# A nanobody against ClpS, step by step

The target is the ATP-dependent Clp protease adaptor ClpS from Planctomycetota.

Target sequence: MSSHSPVTPTVPKEPRFVIPKDRSRPSSKEALPPWVVMLHDDEVNEMGFVCEVLCAVTALNLPTAFTVMLKAHRHGESVVTRTHREYGELLAERLIDEGLCVSLRKL

Starting nanobody, numbered sequentially: QVQLVESGGGLVQPGGSLRLSCAASRSILSRYAVGWYRQAPGKERESVASHLIDSLIYYADSVKGRFTISRDNAKNTVYLQMNSLKPEDTAVYYCTTINLETIETSWGQGTQVTVSS

Structure prediction before any mutation:
């Protein structure tokens, strides 16, 4: 059970300031970045190779990369990561250079 | 649907060893990726070790050299041998499987490991 709320300071003793939580919109503070790098199924690359490339280019660990690869294989596509446009473009370029089928999509 | 039951957890002193076992309800080890996750209080669940396919085996950096995942197909059981245990290894450990054809994931109920002086 998380707490949004307690706020505001009061008076002269000092605990650390706690930012008041608006009880309204769920911005868990931040909206997620609007771009996604998508891995698409392909019939050329072996599963182990796909996982190795994902780990080498992105911050994914091997079991996560494996799940991304398996979902792409099974469902046609899978989200690799959500990020901002420029970094997403860099990741997609590097993944494509290694032979993966990848796109960048704005949500 | 695969059911998984972990055992072998307990209280152990730093430097000690434990072997966790995970019994699967059916013969699945050759068609499934298997793994162990752990969750310490107040932390997110993390992957500890996985045997994904063929020779693709993963260990978290914090456990490399100390933990070994293995499986015994005859007993339909997955193991996690944990050596040189540290207080930081204290967590609930979960066995997992992923069906390689359907992506269906199964989790055990978890077994507590506590490393304390």
């Amino acid at each position: 059970m998380s707490s949004h709320s307690p706020v505001t300071p009061t008076v002269p003793k000092e605990p650390r300031f706690v930012i008041p939580k608006d009880r309204s919109r769920p911005s868990s503070k931040e909206a997620l970045p609007p771009w996604v790098v998508m891995l698409h199924d392909d019939e050329v690359n072996e599963m182990g190779f796909v996982c190795e490339v994902l780990c080498a280019v992105t911050a994914l660990n091997l079991p996560t990369a494996f799940t991304v690869m398996l979902k792409a294989h099974r469902h046609g596509e899978s989200v690799v990561t959500r990020t901002h446009r420029e970094y997403g473009e860099l990741l997609a370029e590097r993944l494509i250079d290694e032979g993966l089928c990848v796109s960048l999509r704005k949500l | 649907q695969v059911q998984l039951v972990e055992s072998g957890g307990g209280l152990v002193q730093p430097g000690g060893s434990l072997r966790l076992s995970c019994a699967a309800s059916r013969s699945i080890l050759s068609r499934y990726a298997v793994g162990w996750y752990r969750q310490a209080p107040g932390k997110e669940r993390e992957s500890v070790a996985s045997h994904l396919i063929d020779s693709l085996i993963y260990y978290a950096d914090s456990v490399k050299g100390r933990f070994t995942i293995s499986r015994d197909n005859a007993k339909n059981t997955v193991y996690l041998q944990m050596n040189s245990l540290k207080p930081e290894d204290t967590a609930v450990y979960y066995c997992t499987t992923i069906n390689l054809e359907t992506i269906e994931t199964s989790w055990g109920q978890g077994t507590q490991v506590t490393v304390s002086s």

Every structure and effect on binding here is a prediction model's best guess, not a measurement.

## CDR2 and the CDR3 tip

Step 1 mutates the binder's leucine 52 to tryptophan, which seems to diminish predicted affinity sharply. Leu52, in CDR2, rests against the target's Leu62 and Phe66. The variant cannot be placed reliably, perhaps because the indole is too large there.

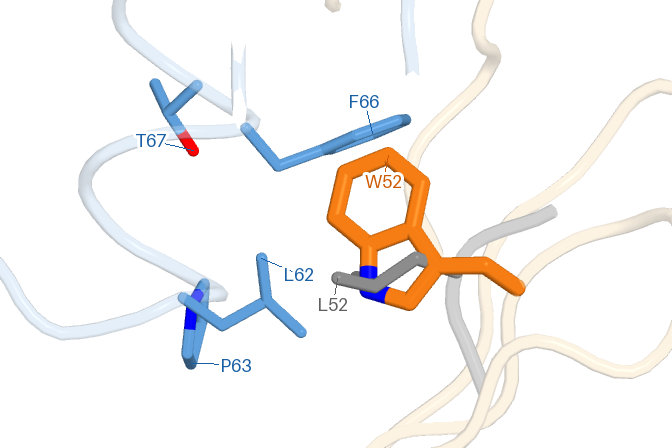
Leucine 52 to tryptophan, laid onto the earlier pose, with the old side chain gray, the new one orange and target Leu62, Pro63, Phe66 and Thr67 blue. Only one of the repeated predictions is pictured each time, with dashes for its possible hydrogen bonds; the text goes by what most predictions agree on, which may be fewer bonds.

Step 2 changes serine 50 to phenylalanine and asparagine 99 to leucine, with an unfavorable effect on predicted binding. Phe50 presses on target Pro63, which serine only grazed, while position 99 loses its faint touch on target Leu70. The binder's Glu101 gains a backbone hydrogen bond to target Arg74, so added contacts need not mean a better design.

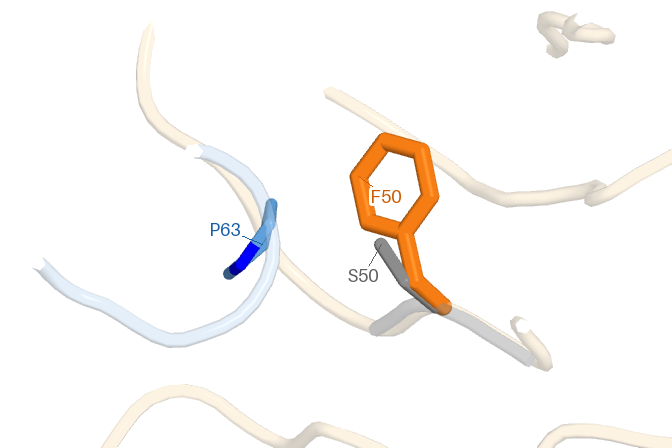
Serine 50 to phenylalanine by target Pro63, with the old binder laid onto the new pose.

Step 3, isoleucine 103 to valine, registers as a possible affinity gain. This CDR3 residue keeps the target's Leu70, Lys71 and Arg74 and adds His75. Being one carbon smaller may let it settle closer to the helix. Val103 joins the running best.

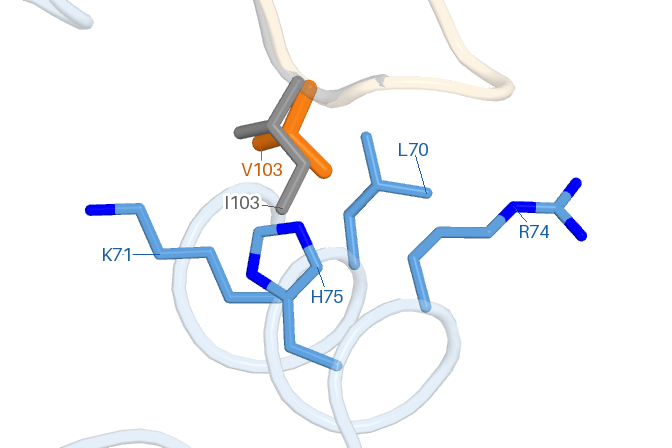
Isoleucine 103 to valine by target Leu70, Lys71, Arg74 and His75, with the old binder laid onto the new pose.

## Around the target's Leu62, Pro63 and Phe66

Step 4 combines leucine 52 to serine, leucine 56 to isoleucine, leucine 100 to phenylalanine and threonine 105 to alanine. The model says binding likely falls steeply, and offers no dependable pose. In the running best, these three leucines together cover the target's Leu62, Pro63 and Phe66. Disturbing that hydrophobic cover is a plausible cause.

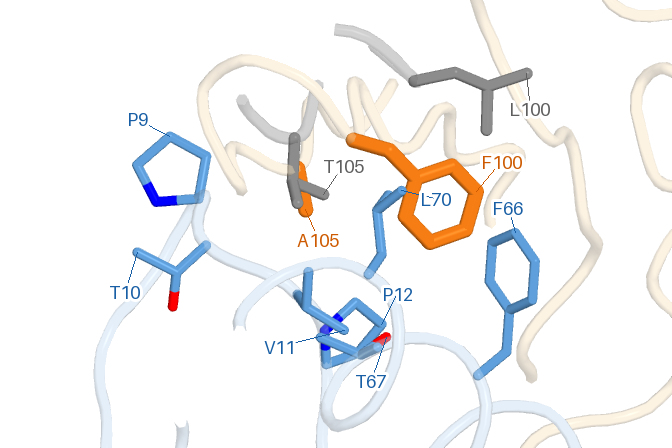
Leucine 100 to phenylalanine and threonine 105 to alanine, laid onto the earlier pose near target Val11, Phe66 and Leu70.

Step 5 takes leucine 52 to tryptophan, tyrosine 58 to phenylalanine, threonine 105 to arginine and serine 106 to glycine. Predicted affinity drops heavily, and the pose is uncertain. Trp52 did as much alone, so little can be learned about the other mutations.

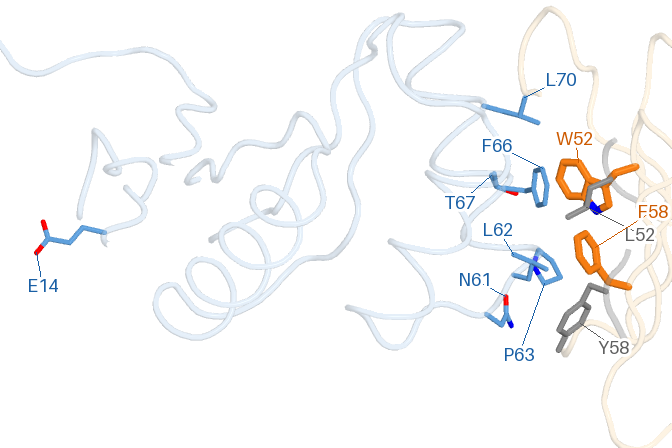
Leucine 52 to tryptophan and tyrosine 58 to phenylalanine near target Asn61, Leu62, Pro63 and Phe66.

In step 6, tyrosine 58 to threonine is strongly unfavorable for predicted binding. The tyrosine, in CDR2, lies across the target's Asn61, Leu62 and Pro63. Threonine loses Asn61 and the binder shifts, suggesting that the ring's reach helps position it.

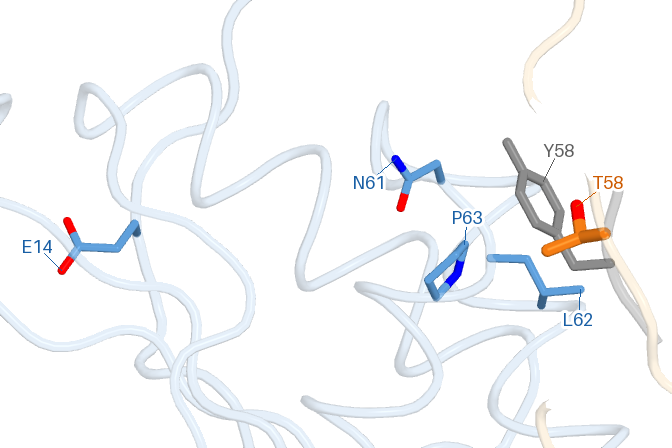
Tyrosine 58 to threonine beside target Asn61, Leu62 and Pro63.

Step 7 brings alanine 33 to glutamate, leucine 100 to isoleucine, glutamate 101 to tyrosine and valine 103 to tryptophan. The model flags a major affinity loss and finds no convincing pose. Ala33, in CDR1, skims target Phe66, where a charge may be unwelcome, and tryptophan could overfill Val103's place on the helix. Neither idea is tested separately.

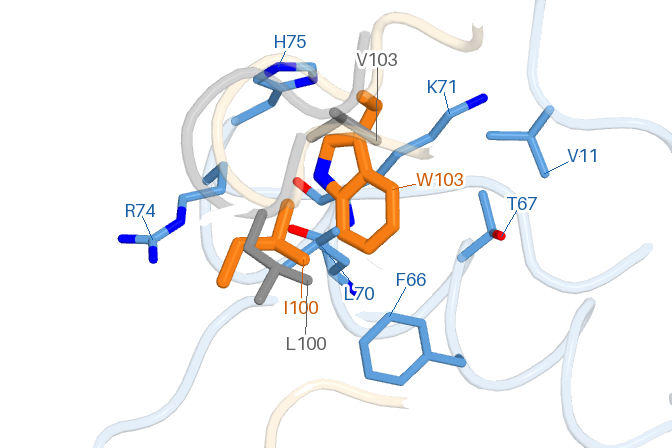
Valine 103 to tryptophan and leucine 100 to isoleucine, laid onto the earlier pose near target Phe66, Leu70 and Arg74.

Step 8, leucine 56 to proline with threonine 105 to isoleucine, likely weakens binding greatly, according to the model. No reliable pose emerges. Leu56 touches target Leu62 while Thr105 has no stable partner, so proline's restriction of the CDR2 backbone is the more natural suspect.

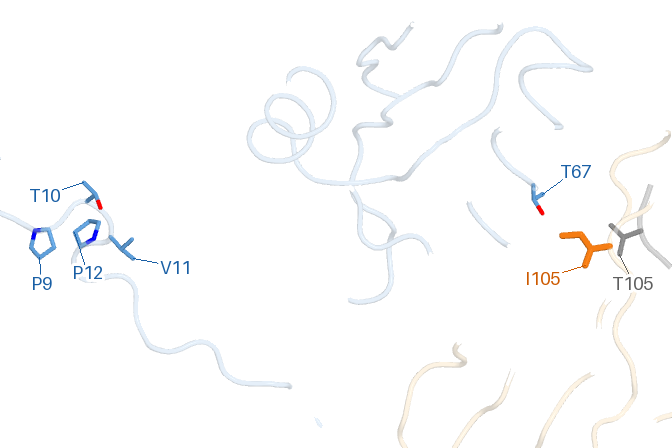
Threonine 105 to isoleucine near target Pro9, Thr10, Val11 and Pro12.

In step 9, tyrosine 58 to valine seems to cut predicted affinity severely, leaving the pose unresolved. Both polar threonine and nonpolar valine have now fared badly here, which suggests that a short, branched side chain cannot replace the ring over target Asn61, Leu62 and Pro63.

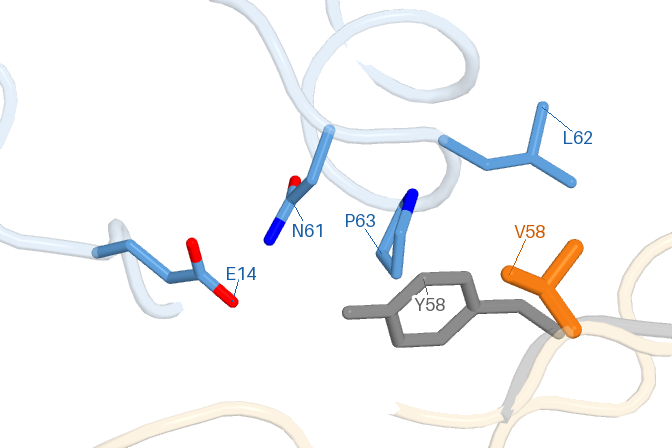
Tyrosine 58 to valine, laid onto the earlier pose by target Asn61, Leu62 and Pro63.

## The rim and the hydrophobic center

Step 10 pairs isoleucine 57 to methionine with asparagine 99 to leucine, and is neutral for predicted binding. Position 57 only brushes target Leu62 either way, and Leu99 gives up a marginal contact with target Leu70. The running best stays. This tolerance of Leu99 hints that Phe50 was the problem in step 2.

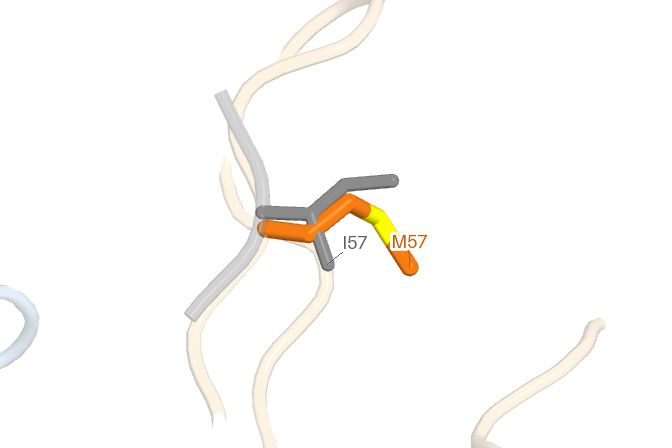
Isoleucine 57 to methionine, with no target residue close enough to draw.

Step 11 changes isoleucine 53 to glycine, leucine 100 to valine, valine 103 to isoleucine and threonine 105 to glutamate. The forecast is a large affinity loss. Gly53 has no side chain to meet the target's Met47 and Phe66, Ile103 drops His75, and the pose moves. Val100 touches Phe66 and Leu70 but lacks the leucine's backbone hydrogen bond to Arg74. Any of these losses could contribute.

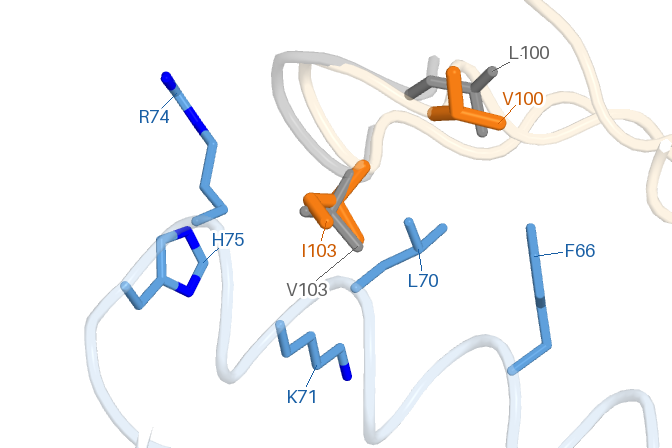
Valine 103 to isoleucine and leucine 100 to valine near target Phe66, Leu70, Arg74 and His75.

Step 12 mutates leucine 52 to phenylalanine and isoleucine 53 to leucine, which the model expects to diminish binding. Both keep their partners, but the binder's Tyr58 loses target Asn61 and the binder's Ser47 meets target Pro63. The larger ring may be nudging its neighbors out of place.

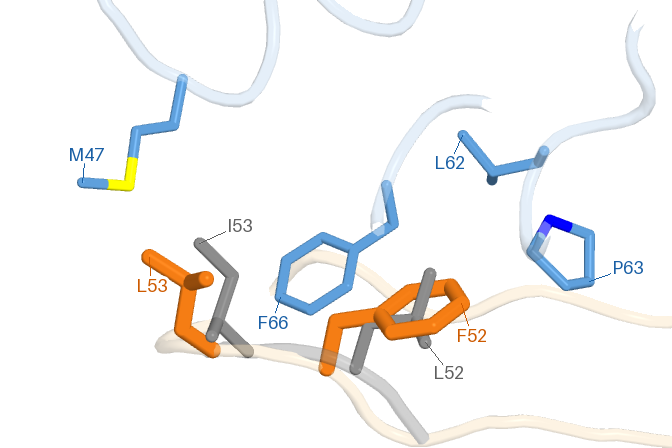
Leucine 52 to phenylalanine and isoleucine 53 to leucine against target Met47, Leu62, Pro63 and Phe66.

In step 13, serine 50 to glycine with leucine 52 to isoleucine appears to reduce predicted affinity drastically. The model cannot settle on a pose. Isoleucine branches closer to the backbone than leucine and may fit poorly against target Leu62, Pro63 and Phe66, though glycine could also loosen the strand.

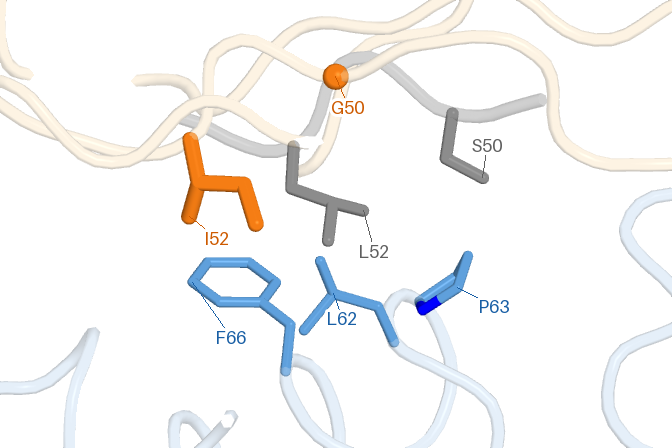
Leucine 52 to isoleucine and serine 50 to glycine near target Leu62, Pro63 and Phe66.

Step 14, threonine 105 to proline, has a neutral predicted effect and is not kept. Neither residue holds a lasting contact with the target, which probably explains why even proline is tolerated in this part of CDR3.

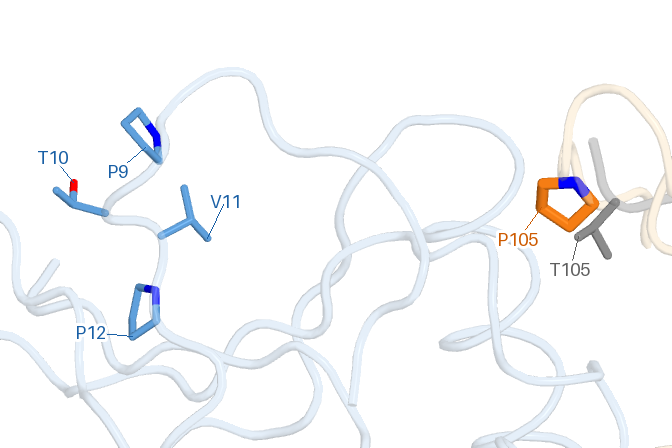
Threonine 105 to proline near target Pro9, Thr10, Val11 and Pro12.

Step 15, leucine 56 to phenylalanine, is flagged as a possible affinity loss. The side chain leaves target Leu62 for target Gly48, and the binder moves. The ring apparently cannot use the space that suits leucine.

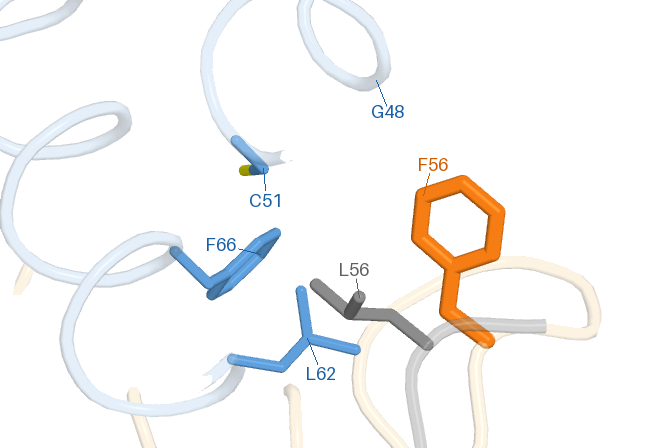
Leucine 56 to phenylalanine among target Gly48, Cys51, Leu62 and Phe66.

Step 16 makes leucine 52 to glutamate and leucine 100 to glycine. From what the model says, binding likely suffers badly, and no trustworthy pose remains. Both leucines lean on target Phe66, so the pair presumably puts a charge on one side of that nonpolar ring and a gap on another.

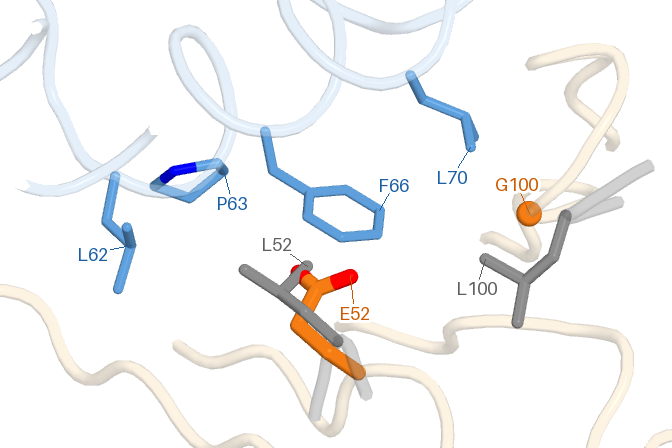
Leucine 52 to glutamate and leucine 100 to glycine, laid onto the earlier pose by target Leu62, Pro63, Phe66 and Leu70.

## The loops flanking the target's Phe66

In step 17, aspartate 54 to proline with isoleucine 98 to leucine seems to enhance predicted affinity. Ile98, in CDR3, only grazed the target's Thr67 and Leu70, whereas Leu98 sits against Phe66 and Leu70. Position 54 stays clear of the target, but proline may shape CDR2, where Leu56 now reaches Phe66. The credit cannot be divided, and both mutations enter the running best.

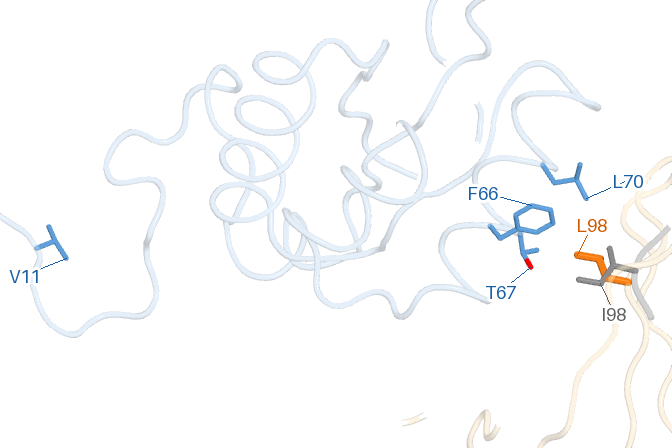
Isoleucine 98 to leucine near target Phe66, Thr67 and Leu70.

Step 18, isoleucine 53 to leucine with serine 55 to asparagine, is neutral for predicted binding. Leu53 keeps target Phe66, position 55 still has no firm partner, and the binder's Leu56 picks up target Leu62. The pair is not adopted, but it makes Phe52 the likelier cause of the loss in step 12.

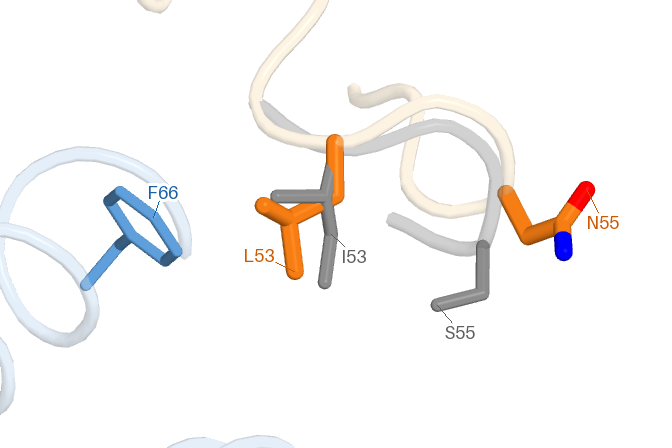
Isoleucine 53 to leucine and serine 55 to asparagine near target Phe66.

Step 19 combines isoleucine 28 to proline, arginine 31 to lysine, isoleucine 53 to leucine and asparagine 99 to aspartate, and signals a possible affinity gain. The CDR1 positions, 28 and 31, stay off the target, Leu53 holds target Phe66, and Asp99 brushes target Leu70 as asparagine did. The binder's Leu56 adds Leu62 and its Leu98 adds Thr67, but the contacts do not reveal which mutation helps. All four are carried forward.

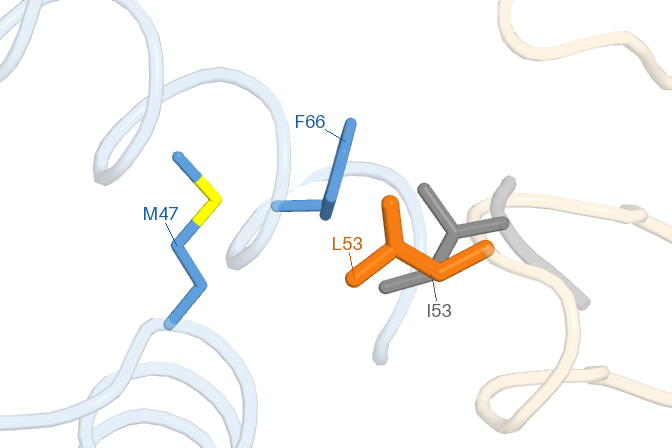
Isoleucine 53 to leucine beside target Met47 and Phe66.

## What ClpS asks of a binder

The design from step 19 is the best overall, with a confidently modelled interface and much better predicted binding than the start.

Final sequence: QVQLVESGGGLVQPGGSLRLSCAASRSPLSKYAVGWYRQAPGKERESVASHLLPSLIYYADSVKGRFTISRDNAKNTVYLQMNSLKPEDTAVYYCTTLDLETVETSWGQGTQVTVSS

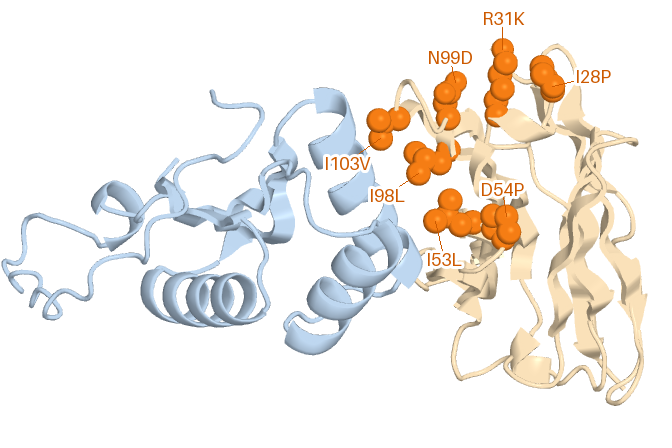
The final complex, with the target pale blue, the binder pale orange and side chains that differ from the start as orange spheres.

The predictions favor surrounding the target's Phe66 with medium-sized aliphatic side chains: leucines at binder positions 52, 53, 56, 98 and 100, with isoleucine also serving at 53. At one end of the site, they favor the binder's Tyr58 across target Asn61, Leu62 and Pro63. At the other, they favor a compact Val103 against target Leu70, Lys71, Arg74 and His75. In the final model, Arg74 also forms a backbone hydrogen bond with the binder's Leu100 and a salt bridge with its Glu101.

The predictions argue against aromatic bulk at binder positions 52 and 56, and against short, branched residues at 58. Every variant replacing Leu52 or Leu100 fares worse, although most carry other mutations too. Peripheral positions such as 55, 57, 99 and 105 appear more forgiving.